Mutations in an antibody Fv against a Bacillales DUF3870 domain-containing protein

Target sequence: MPYDRSTLYVIGDAQSSVNNPITQQYSAFFIGLVVEQDTGLIVDAGCSSTIPLTSEFVKSIFIGCSVLDVDAVSEEIRRRYHGSSQKALIVAFKDASKKFKSTRSGREEREQPTSGSV

Starting Fv: VH: EVQLVESGGGLVQPGGSLRLSCAASGFSFKYNPMNWVRQAPGKGLEWVGEIEHEVKGYTTHYAESVKGRFTISRDDSKNSLYLQMNSLKTEDTAVYYCARFPDPYVSESDLPIKDGPWGQGTTVTVSS VL: DIVMTQTPLSLSVTPGQPASISCKSSQSLKNRNGYNNLNWVLQKPGQSPQRLIYEASNRFSGVPDRFSGSGSGTDFTLKISRVEAEDVGVYYCMQNLNLVTFGQGTKLEIK

Predicted structure:
Amino acid sequence: MPYDRSTLYVIGDAQSSVNNPITQQYSAFFIGLVVEQDTGLIVDAGCSSTIPLTSEFVKSIFIGCSVLDVDAVSEEIRRRYHGSSQKALIVAFKDASKKFKSTRSGREEREQPTSGSV
Amino acid sequence: EVQLVESGGGLVQPGGSLRLSCAASGFSFKYNPMNWVRQAPGKGLEWVGEIEHEVKGYTTHYAESVKGRFTISRDDSKNSLYLQMNSLKTEDTAVYYCARFPDPYVSESDLPIKDGPWGQGTTVTVSS
Amino acid sequence: DIVMTQTPLSLSVTPGQPASISCKSSQSLKNRNGYNNLNWVLQKPGQSPQRLIYEASNRFSGVPDRFSGSGSGTDFTLKISRVEAEDVGVYYCMQNLNLVTFGQGTKLEIK
């Protein structure tokens, strides 16, 4: 299924912004989100998992949500996803949300002197 | 660049039917909820209803004053929004606007800055 | 059904003087993420509506800084620090937390 040209692919991981030796050695948990650029709407999703059912279930949590509605998605994950990777999934989602915001700020700030947060 | 152009207004007798159209351009119509708003002569703005995008199943909601008589639909391949109005009453006389309103749970400062235009409106007159 | 109530419904202002419009909602407009889903909309004579303020206090691009919005929860205010001739029109508050509803409108005129 082709994705519309207005969608972006955003990857979130559990290692966001923290650089330490333990994190670099750990196998990072990742999610992929197909996000509509103007609305933040999640139209497709998946995660790094050896169990295909896990990726399909994670997709079912994210589809139809906004990548920017962080608290609502985090609560759905807490309510519905029961496993050792629950916190990693929440962190990965928050990282994806930040990366989506950075995509917007970078495009808008090319016309402005100040850059977004680091 | 974002444009909404309403059409299909006209004079109709009470009990009649009319179909309004809204042609959209300059944004990702397919992934945005769309709304109809009307304004009776000399009166304020009144929300008529909304239709969600495909990912939320094209769910619709209507103001009580029009529920059961009006049907909102969309054709994403044509970037078009429609309002089917049946069993028209004189109180349905108004200028009808289409509009895009953002997700209530997302701060608009986190989205691309763009105009939230309203169309120019199309006039419906229901009179004998 | 969130009811929006504006006061006053009509306002006549000498150019250069301030104006203030109140909007009260029957329910809190603060959503689960802490934002107030309150908008201010202006309809100039013979024109389509245009949005001025989102999230109670944020101006849209191109809106002069003499317009300011404030308030939270159920009580909101739009202020114009110095009214100009181009500000003539009808001002509506609009909530978009649960579906959409408008206030009755406040007609601003110049004297």
């Amino acid at each position: 299924m082709p994705y519309d040209r207005s969608t972006l692919y955003v990857i979130g991981d559990a290692q966001s912004s923290v650089n330490n030796p333990i994190t670099q050695q750990y196998s990072a948990f990742f999610i992929g989100l197909v996000v509509e650029q103007d609305t933040g709407l999640i139209v497709d999703a998946g995660c790094s998992s050896t169990i295909p059912l896990t990726s399909e279930f994670v997709k079912s949590i994210f589809i139809g949500c906004s990548v920017l509605d962080v608290d609502a998605v985090s609560e759905e994950i807490r309510r519905r996803y029961h496993g050792s990777s629950q916190k990693a999934l929440i962190v990965a989602f928050k990282d994806a949300s930040k990366k989506f915001k950075s995509t917007r700020s970078g495009r808008e700030e090319r016309e402005q002197p100040t850059s977004g947060s680091v | 660049e974002v444009q909404l152009v309403e059409s299909g207004g006209g004079l109709v007798q009470p009990g009649g039917s009319l179909r309004l159209s809204c042609a959209a351009s300059g944004f990702s119509f397919k992934y945005n909820p769309m709304n109809w708003v009307r304004q009776a002569p000399g009166k304020g703005l009144e929300w008529v209803g909304e239709i969600e995008h495909e990912v939320k199943g094209y769910t619709t909601h209507y103001a009580e004053s029009v529920k059961g008589r009006f049907t909102i639909s969309r054709d994403d391949s044509k970037n078009s929004l429609y309002l089917q109005m049946n069993s028209l009453k004189t109180e349905d006389t108004a200028v009808y606007y289409c509009a895009r309103f953002p997700d209530p749970y997302v701060s608009e400062s986190d989205l691309p800055i763009k105009d939230g235009p309203w169309g120019q409106g199309t006039t419906v007159t229901v009179s004998s | 059904d969130i009811v929006m109530t504006q006061t006053p419904l009509s306002l006549s202002v000498t150019p250069g003087q301030p104006a203030s419009i109140s909007c009260k909602s029957s329910q809190s407009l603060k959503n689960r993420n802490g934002y107030n889903n309150l908008n201010w909309v202006l309809q100039k004579p013979g024109q389509s509506p245009q949005r001025l303020i989102y999230e109670a206090s944020n101006r849209f691009s191109g809106v002069p800084d003499r317009f300011s919005g404030s308030g939270s929860g159920t009580d909101f205010t739009l202020k114009i620090s110095r009214v100009e001739a181009e500000d003539v029109g009808v001002y509506y508050c609009m909530q978009n937390l649960n579906l959409v509803t408008f206030g009755q409108g406040t007609k601003l005129e110049i004297k």

The site on the DUF3870 protein combines a hydrophobic patch (Leu41, Val43, Ile63) with acidic side chains (Asp4, Glu36, Asp38, Asp69). It extends to Leu68 in a loop and to the basic Lys101 and Arg104 on a helix. All structures and binding effects described here come from computational prediction, with no laboratory measurement behind them.

Antibody residues are marked HC (heavy chain) or LC (light chain), and unmarked residues belong to the target. Numbering runs sequentially along each chain and follows no antibody scheme.

1. The first mutant has arginine in place of HC Lys56 in CDR-H2 and serine in place of HC Ile113 in CDR-H3. The lysine only grazes Gly64, and the isoleucine has no stable contact. The predicted effect is neutral, so the starting design stays. The arginine hydrogen bonds to the Gly64 backbone, while the serine finds no partner. A bond from such a flexible side chain may gain little over one to water.

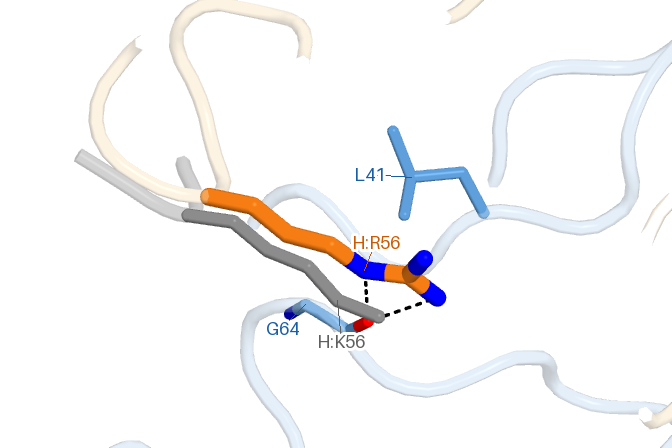
Arginine in place of HC Lys56 near Leu41 and Gly64, with the old side chain gray, the new one orange and target residues blue. Throughout, dashed lines are the polar contacts of just the one model drawn; a bond that most other predictions lack is treated as absent in the text.

2. Threonine goes in place of HC Ile113, and serine in place of LC Arg32 in CDR-L1. The isoleucine has no regular partner, whereas the arginine forms a salt bridge with Asp69 and rests against Ala72. The predicted effect is strongly negative, and neither mutation is kept. No reliable binding pose emerges. Serine lacks the charge and reach to replace the salt bridge, a plausible cause, though the threonine may contribute.

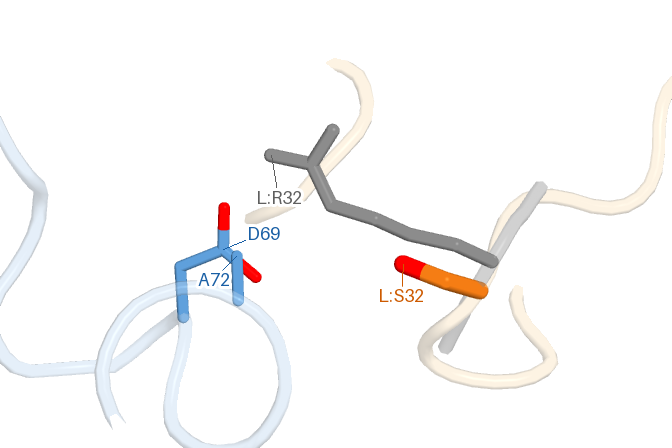
Serine in place of LC Arg32, overlaid on the earlier pose with Asp69 and Ala72.

3. This mutant carries tryptophan in place of HC Ser28 in CDR-H1 and asparagine in place of HC Tyr105 in CDR-H3. The serine hydrogen bonds to Ser6, Glu36 and Asp38, and the tyrosine brushes Asp69. The predicted effect is positive, making this the best design so far. In a shifted pose, the tryptophan lies against Ser6, Gln112 and Pro113 and hydrogen bonds to the Glu111 backbone. The asparagine still only brushes Asp69, but HC Val106 now meets Asp69 and HC Ile113 meets Arg110. The broad indole ring may help by covering more surface, although the two mutations are not separated.

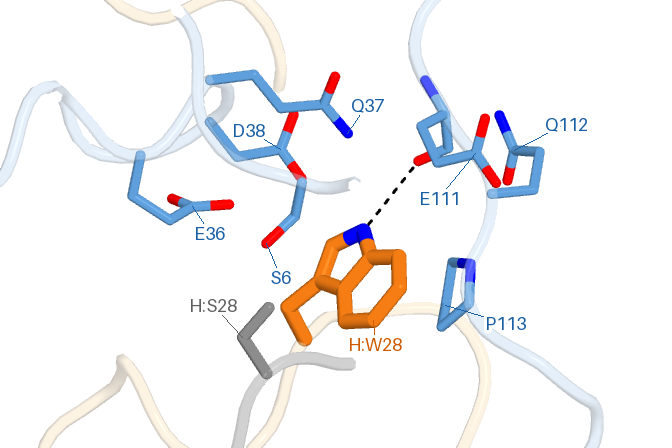
Tryptophan in place of HC Ser28, with Ser6, Glu36, Asp38 and Glu111 to Pro113.

4. CDR-H3 receives tryptophan in place of HC Asp110 and asparagine in place of HC Pro112. The aspartate touches Leu68 and pairs with the charge of Lys101, while the proline sits against Asp38 and Arg104. The pair has a large negative predicted effect and is dropped. The antibody cannot be placed with confidence, so there are no new contacts to explain the result. The loop may accommodate these changes poorly in its present sequence.

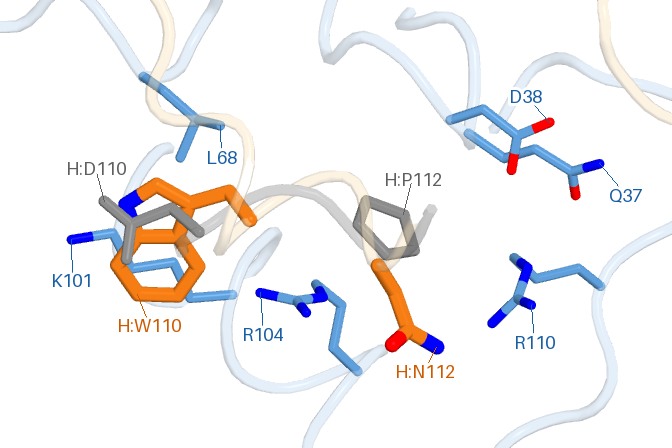
Tryptophan in place of HC Asp110 and asparagine in place of HC Pro112, overlaid on the earlier pose with Asp38, Leu68, Lys101 and Arg104.

5. Arginine in place of HC Glu108 in CDR-H3 accompanies asparagine in place of HC Pro112. The glutamate has no stable contact, and the proline lies against Asp38 and Arg104. Here the predicted effect is positive, and both mutations join the best design so far. The asparagine keeps the Arg104 contact and hydrogen bonds to Asp38, including backbone to backbone, while HC Ile113 leaves Arg110. Unlike proline, asparagine has a backbone NH to donate, which may suit this spot. The arginine has no steady partner but could alter the loop's shape or complement the site's acidity.

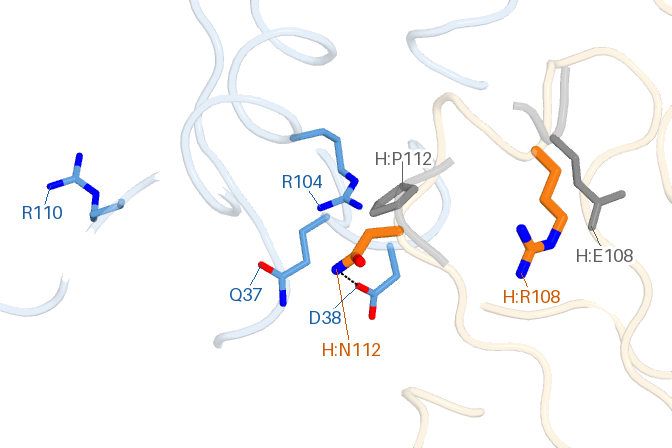
Asparagine in place of HC Pro112 and arginine in place of HC Glu108, with Gln37, Asp38, Arg104 and Arg110.

6. The mutations are methionine in place of HC His53 in CDR-H2 and serine in place of HC Ile113. The histidine rests on Leu41, and the isoleucine now skims Asp38 and Thr39. With a strongly negative predicted effect, the mutant is set aside. Its pose is uncertain. Since the same serine is tolerated in mutant 1, suspicion falls on the methionine, whose flexible chain may be a poor substitute for a flat ring against Leu41.

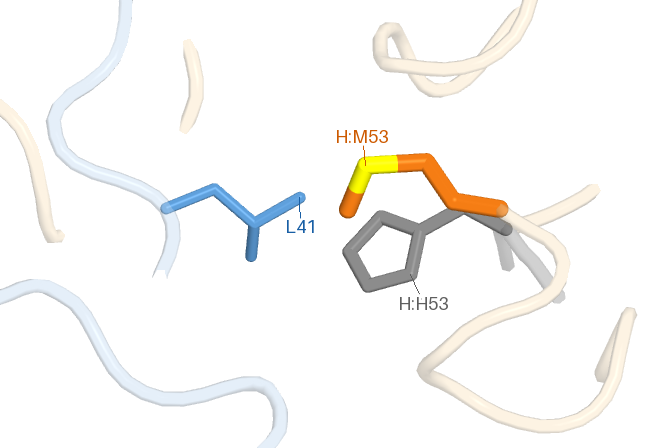
Methionine in place of HC His53, beside Leu41.

7. CDR-H1 takes isoleucine in place of HC Lys30 and histidine in place of HC Tyr31. The lysine forms a salt bridge with Asp4. The tyrosine hydrogen bonds to Asp4 and fits against it, Glu36, Leu41 and Val43. The predicted effect is sharply negative, and both original residues stay. No dependable complex is modelled. Isoleucine removes the charge and histidine shortens the aromatic side chain, so together they probably loosen the hold on Asp4.

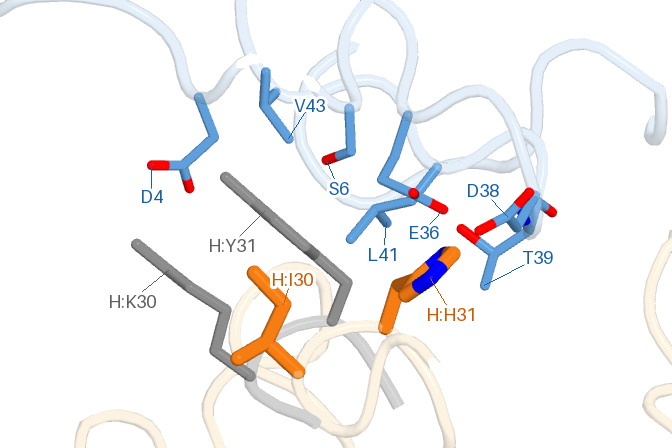
Histidine in place of HC Tyr31 and isoleucine in place of HC Lys30, overlaid on the earlier pose with Asp4, Glu36, Leu41 and Val43.

8. This mutant combines valine in place of HC Tyr31 with phenylalanine in place of LC Asn33 in CDR-L1. The tyrosine spans Asp4, Glu36 and the hydrophobic patch, and the asparagine hydrogen bonds to Asp69. A large negative effect is predicted, so neither is retained. There is no trustworthy pose to inspect. Valine is probably too short to cover the tyrosine's surface, and phenylalanine offers Asp69 no side-chain hydrogen bond. Either could account for the loss.

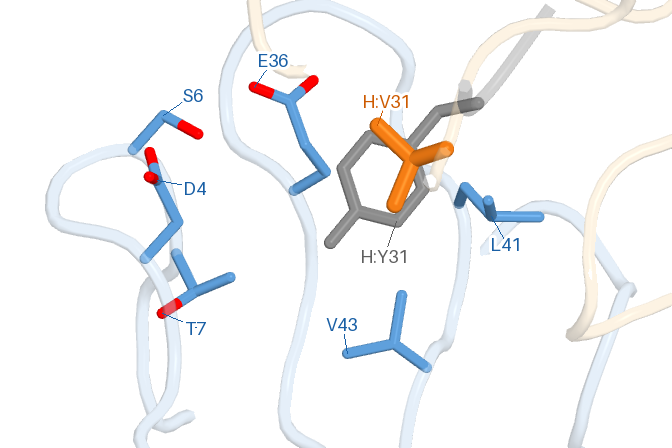
Valine in place of HC Tyr31, with Asp4, Glu36, Leu41 and Val43.

9. Serine in place of HC Trp28 and proline in place of HC Asn112 restore two starting residues. In the best design so far, the tryptophan lies on Asp4 and Ser6, and the asparagine bonds to Asp38 and touches Arg104. The predicted effect is negative, so tryptophan and asparagine remain. The pose moves, with the serine hydrogen bonding to Asp4 and Ser6 and the proline only grazing the target's Arg104 and Glu108. HC Val55 gains Val43, but HC Lys30 and HC Tyr31 lose their bonds to Asp4, and HC Val106 leaves Asp69. One or both replaced residues seem to help position their neighbours.

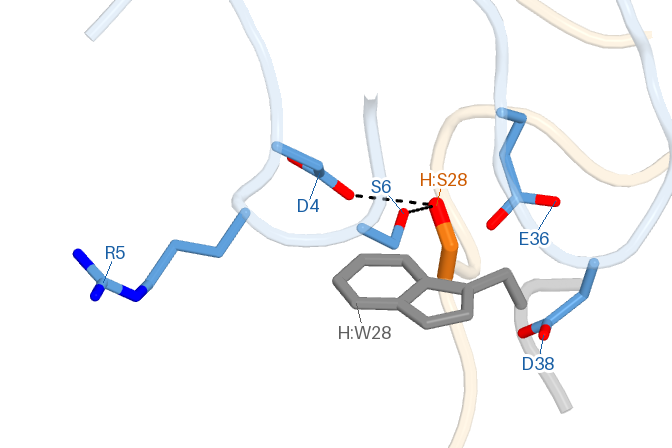
Serine in place of HC Trp28, with Asp4, Arg5, Ser6, Glu36 and Asp38.

10. Threonine stands in place of HC Val55 in CDR-H2, and tryptophan in place of LC Arg32. The valine contacts Leu41 and Ile63, while the arginine pairs with Asp69 and touches Ala72. The predicted effect is heavily negative, and the best design so far is unchanged. The mutant has no convincing pose. Threonine brings a hydroxyl to a hydrophobic surface and tryptophan cannot form the salt bridge, so both are plausible causes.

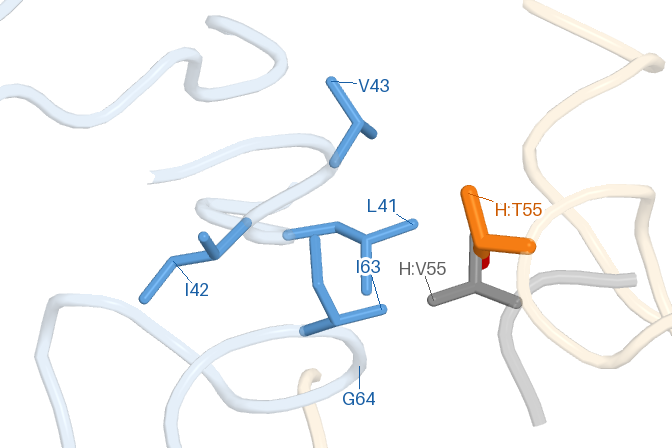
Threonine in place of HC Val55, with Leu41, Val43 and Ile63.

11. Glutamate in place of HC Tyr31 comes with tyrosine in place of HC Leu111 in CDR-H3. The original tyrosine contacts Asp4, Glu36, Leu41 and Val43, and the leucine sits against Thr39 and Leu68. The pair is discarded, as its predicted effect is strongly negative. The binding arrangement is unresolved. Glutamate loses the ring and is likely repelled by Asp4 and Glu36, while the new tyrosine may be too large for the leucine's space.

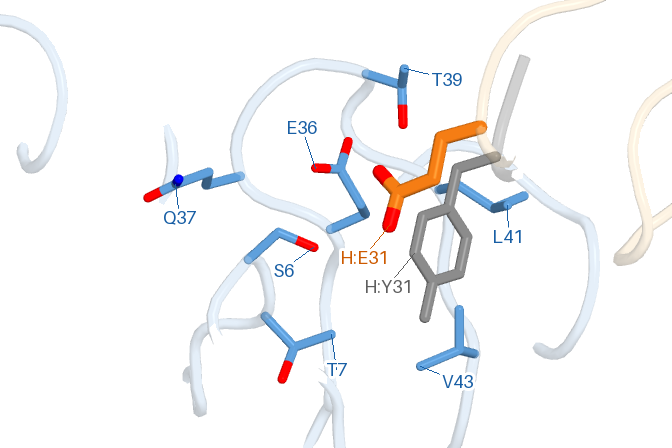
Glutamate in place of HC Tyr31, overlaid on the earlier pose with Ser6, Glu36, Leu41 and Val43.

12. CDR-H3 takes glutamate in place of HC Ser109 and tryptophan in place of HC Asp110. The serine has no stable contact, and the aspartate touches Leu68 and forms a salt bridge with Lys101. A positive predicted effect makes this the best design so far. The glutamate makes a backbone hydrogen bond with Arg104, and the tryptophan lies against Leu68 and Lys101, whose hydrocarbon portions probably suit its ring. HC Trp28 gains the target's Gly116 and HC Leu111 gains Phe100, while HC Asn112 keeps only its backbone bond to Asp38. This design differs from mutant 4 only by HC Arg108 and HC Glu109, suggesting that one or both let the loop accommodate HC Trp110 alongside HC Asn112.

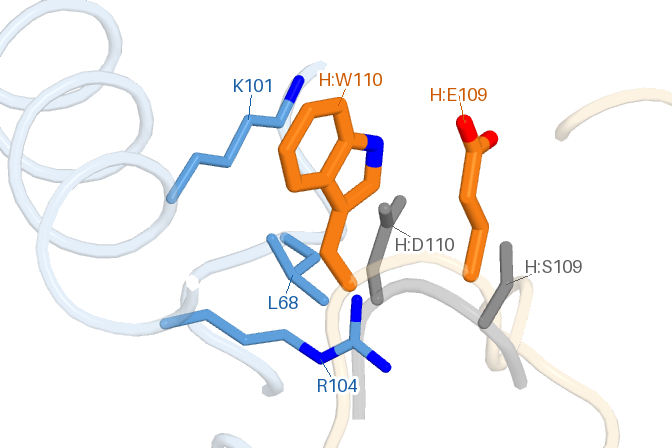
Tryptophan in place of HC Asp110 and glutamate in place of HC Ser109, with Leu68, Lys101 and Arg104.

13. The mutations are leucine in place of HC Gly26 and isoleucine in place of HC Phe27, both in CDR-H1. The glycine has no regular partner, and the phenylalanine just reaches the target's Gly116. The predicted effect is strongly negative, and neither carries forward. No reliable pose is found. Lost contacts hardly explain this, but glycine's backbone freedom and phenylalanine's bulk may maintain the shape of the loop.

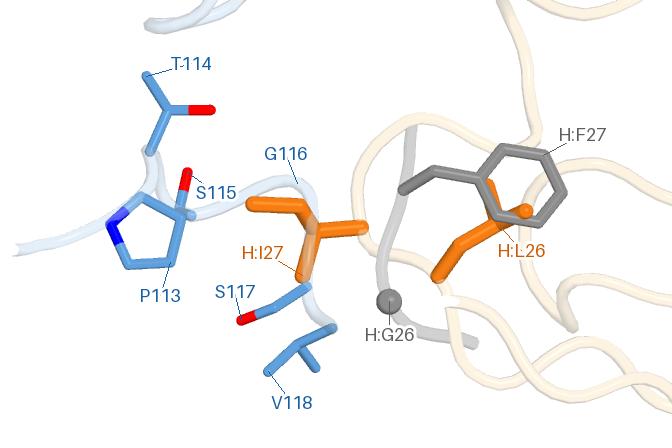
Isoleucine in place of HC Phe27 and leucine in place of HC Gly26, overlaid on the earlier pose with target residues Pro113 to Val118.

14. This mutant has aspartate in place of HC Gly116 in CDR-H3 and valine in place of LC Lys30 in CDR-L1. Neither original residue consistently touches the target. The predicted effect is negative, and both mutations are dropped. The new residues also lack partners. HC Asn112 regains a hydrogen bond to Asp38, but HC Trp28 loses the target's Gly116, HC Lys56 loses Gly64 and HC Leu111 loses Leu68. The cause is probably indirect, through loop positioning.

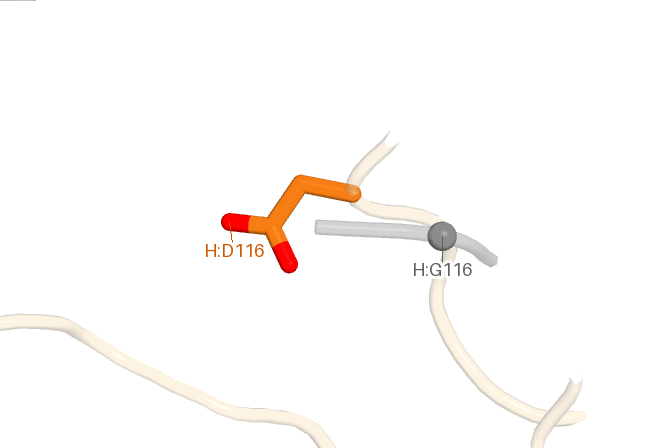
Aspartate in place of HC Gly116, with no target residue near enough to show.

15. Tyrosine in place of HC Lys114 in CDR-H3 is paired with valine in place of LC Lys30. The HC lysine brushes Pro113, and the LC lysine has no stable contact. A large negative effect is predicted, so both lysines stay. The pose is uncertain, and the old contacts offer little explanation. Mutant 14 shares the valine and suffers less, hinting that the tyrosine adds a cost.

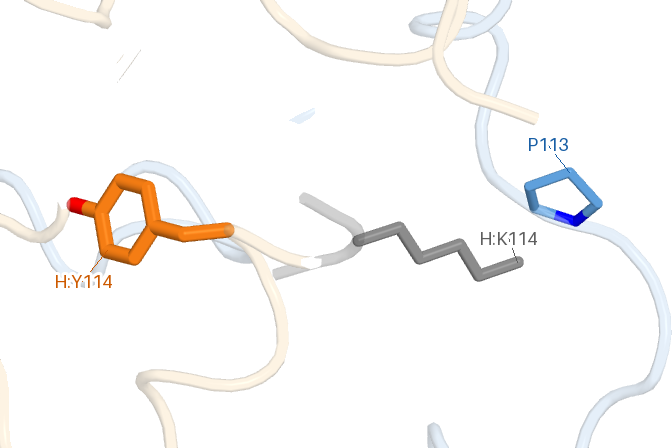
Tyrosine in place of HC Lys114, overlaid on the earlier pose with Pro113.

16. Tyrosine in place of HC Lys114 now comes with aspartate in place of LC Asn98 in CDR-L3. The lysine grazes Pro113, and the asparagine has no regular partner. The predicted effect is strongly negative, leaving the best design so far unchanged. Neither new residue holds a target contact, yet the pose shifts. HC Trp110 gains Phe100 and HC Ile113 gains Asp38, while HC Leu111 loses Thr39 and Leu68 and HC Trp28 loses the target's Gly116. The tyrosine shared with mutant 15 may distort CDR-H3, though it is never tested alone.

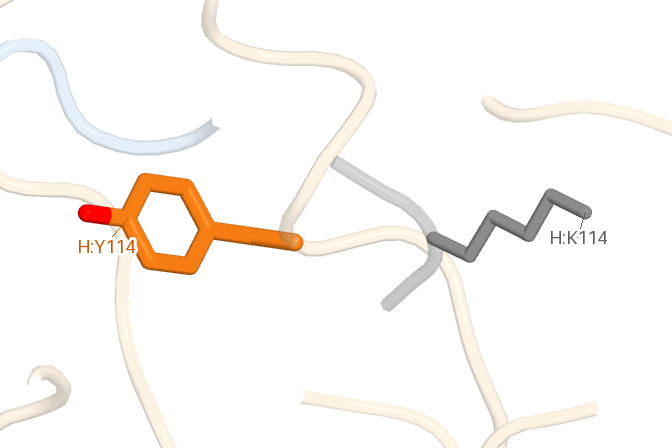
Tyrosine in place of HC Lys114, with the earlier antibody overlaid on the new pose and no target residue near enough to show.

The best design overall is mutant 12, which carries HC Trp28, HC Asn105, HC Arg108, HC Glu109, HC Trp110 and HC Asn112 with an unchanged LC. Relative to the start, the combined predicted effect is strongly positive, and the interface is modelled with moderate confidence.

Final Fv: VH: EVQLVESGGGLVQPGGSLRLSCAASGFWFKYNPMNWVRQAPGKGLEWVGEIEHEVKGYTTHYAESVKGRFTISRDDSKNSLYLQMNSLKTEDTAVYYCARFPDPNVSREWLNIKDGPWGQGTTVTVSS VL: DIVMTQTPLSLSVTPGQPASISCKSSQSLKNRNGYNNLNWVLQKPGQSPQRLIYEASNRFSGVPDRFSGSGSGTDFTLKISRVEAEDVGVYYCMQNLNLVTFGQGTKLEIK

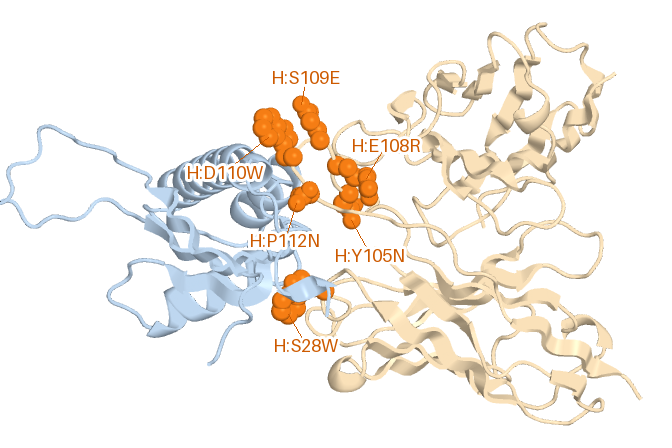
The final complex, with the target pale blue, the antibody pale orange and side chains that differ from the start as orange spheres.

The predictions favor a binder that covers the hydrophobic patch and gives the surrounding acids charged or polar partners. Because the mutations come in pairs, preferences at single positions are inferences. The patch appears to want rings at HC Tyr31 and HC His53 and a nonpolar side chain at HC Val55. Asp4 takes a positive charge from HC Lys30 and a hydrogen bond from HC Tyr31, and Asp69 takes the same from LC Arg32 and LC Asn33.

Large aromatics are favored at HC Trp28, between the target's terminal segments, and at HC Trp110, against Leu68 and Lys101, though the latter succeeds only in the loop that also has HC Arg108 and HC Glu109. Nearby, the predictions favor an aliphatic HC Leu111 against Thr39, Leu68 and Phe100, and a backbone at HC Asn112 that can bond to Asp38. They argue against removing the partners of Asp4 or Asp69, putting small or acidic residues in place of HC Tyr31, or making HC Val55 polar. They also call for care at HC Gly26, HC Phe27, HC Lys114, HC Gly116 and LC Lys30, which have little or no target contact but may support the binding loops.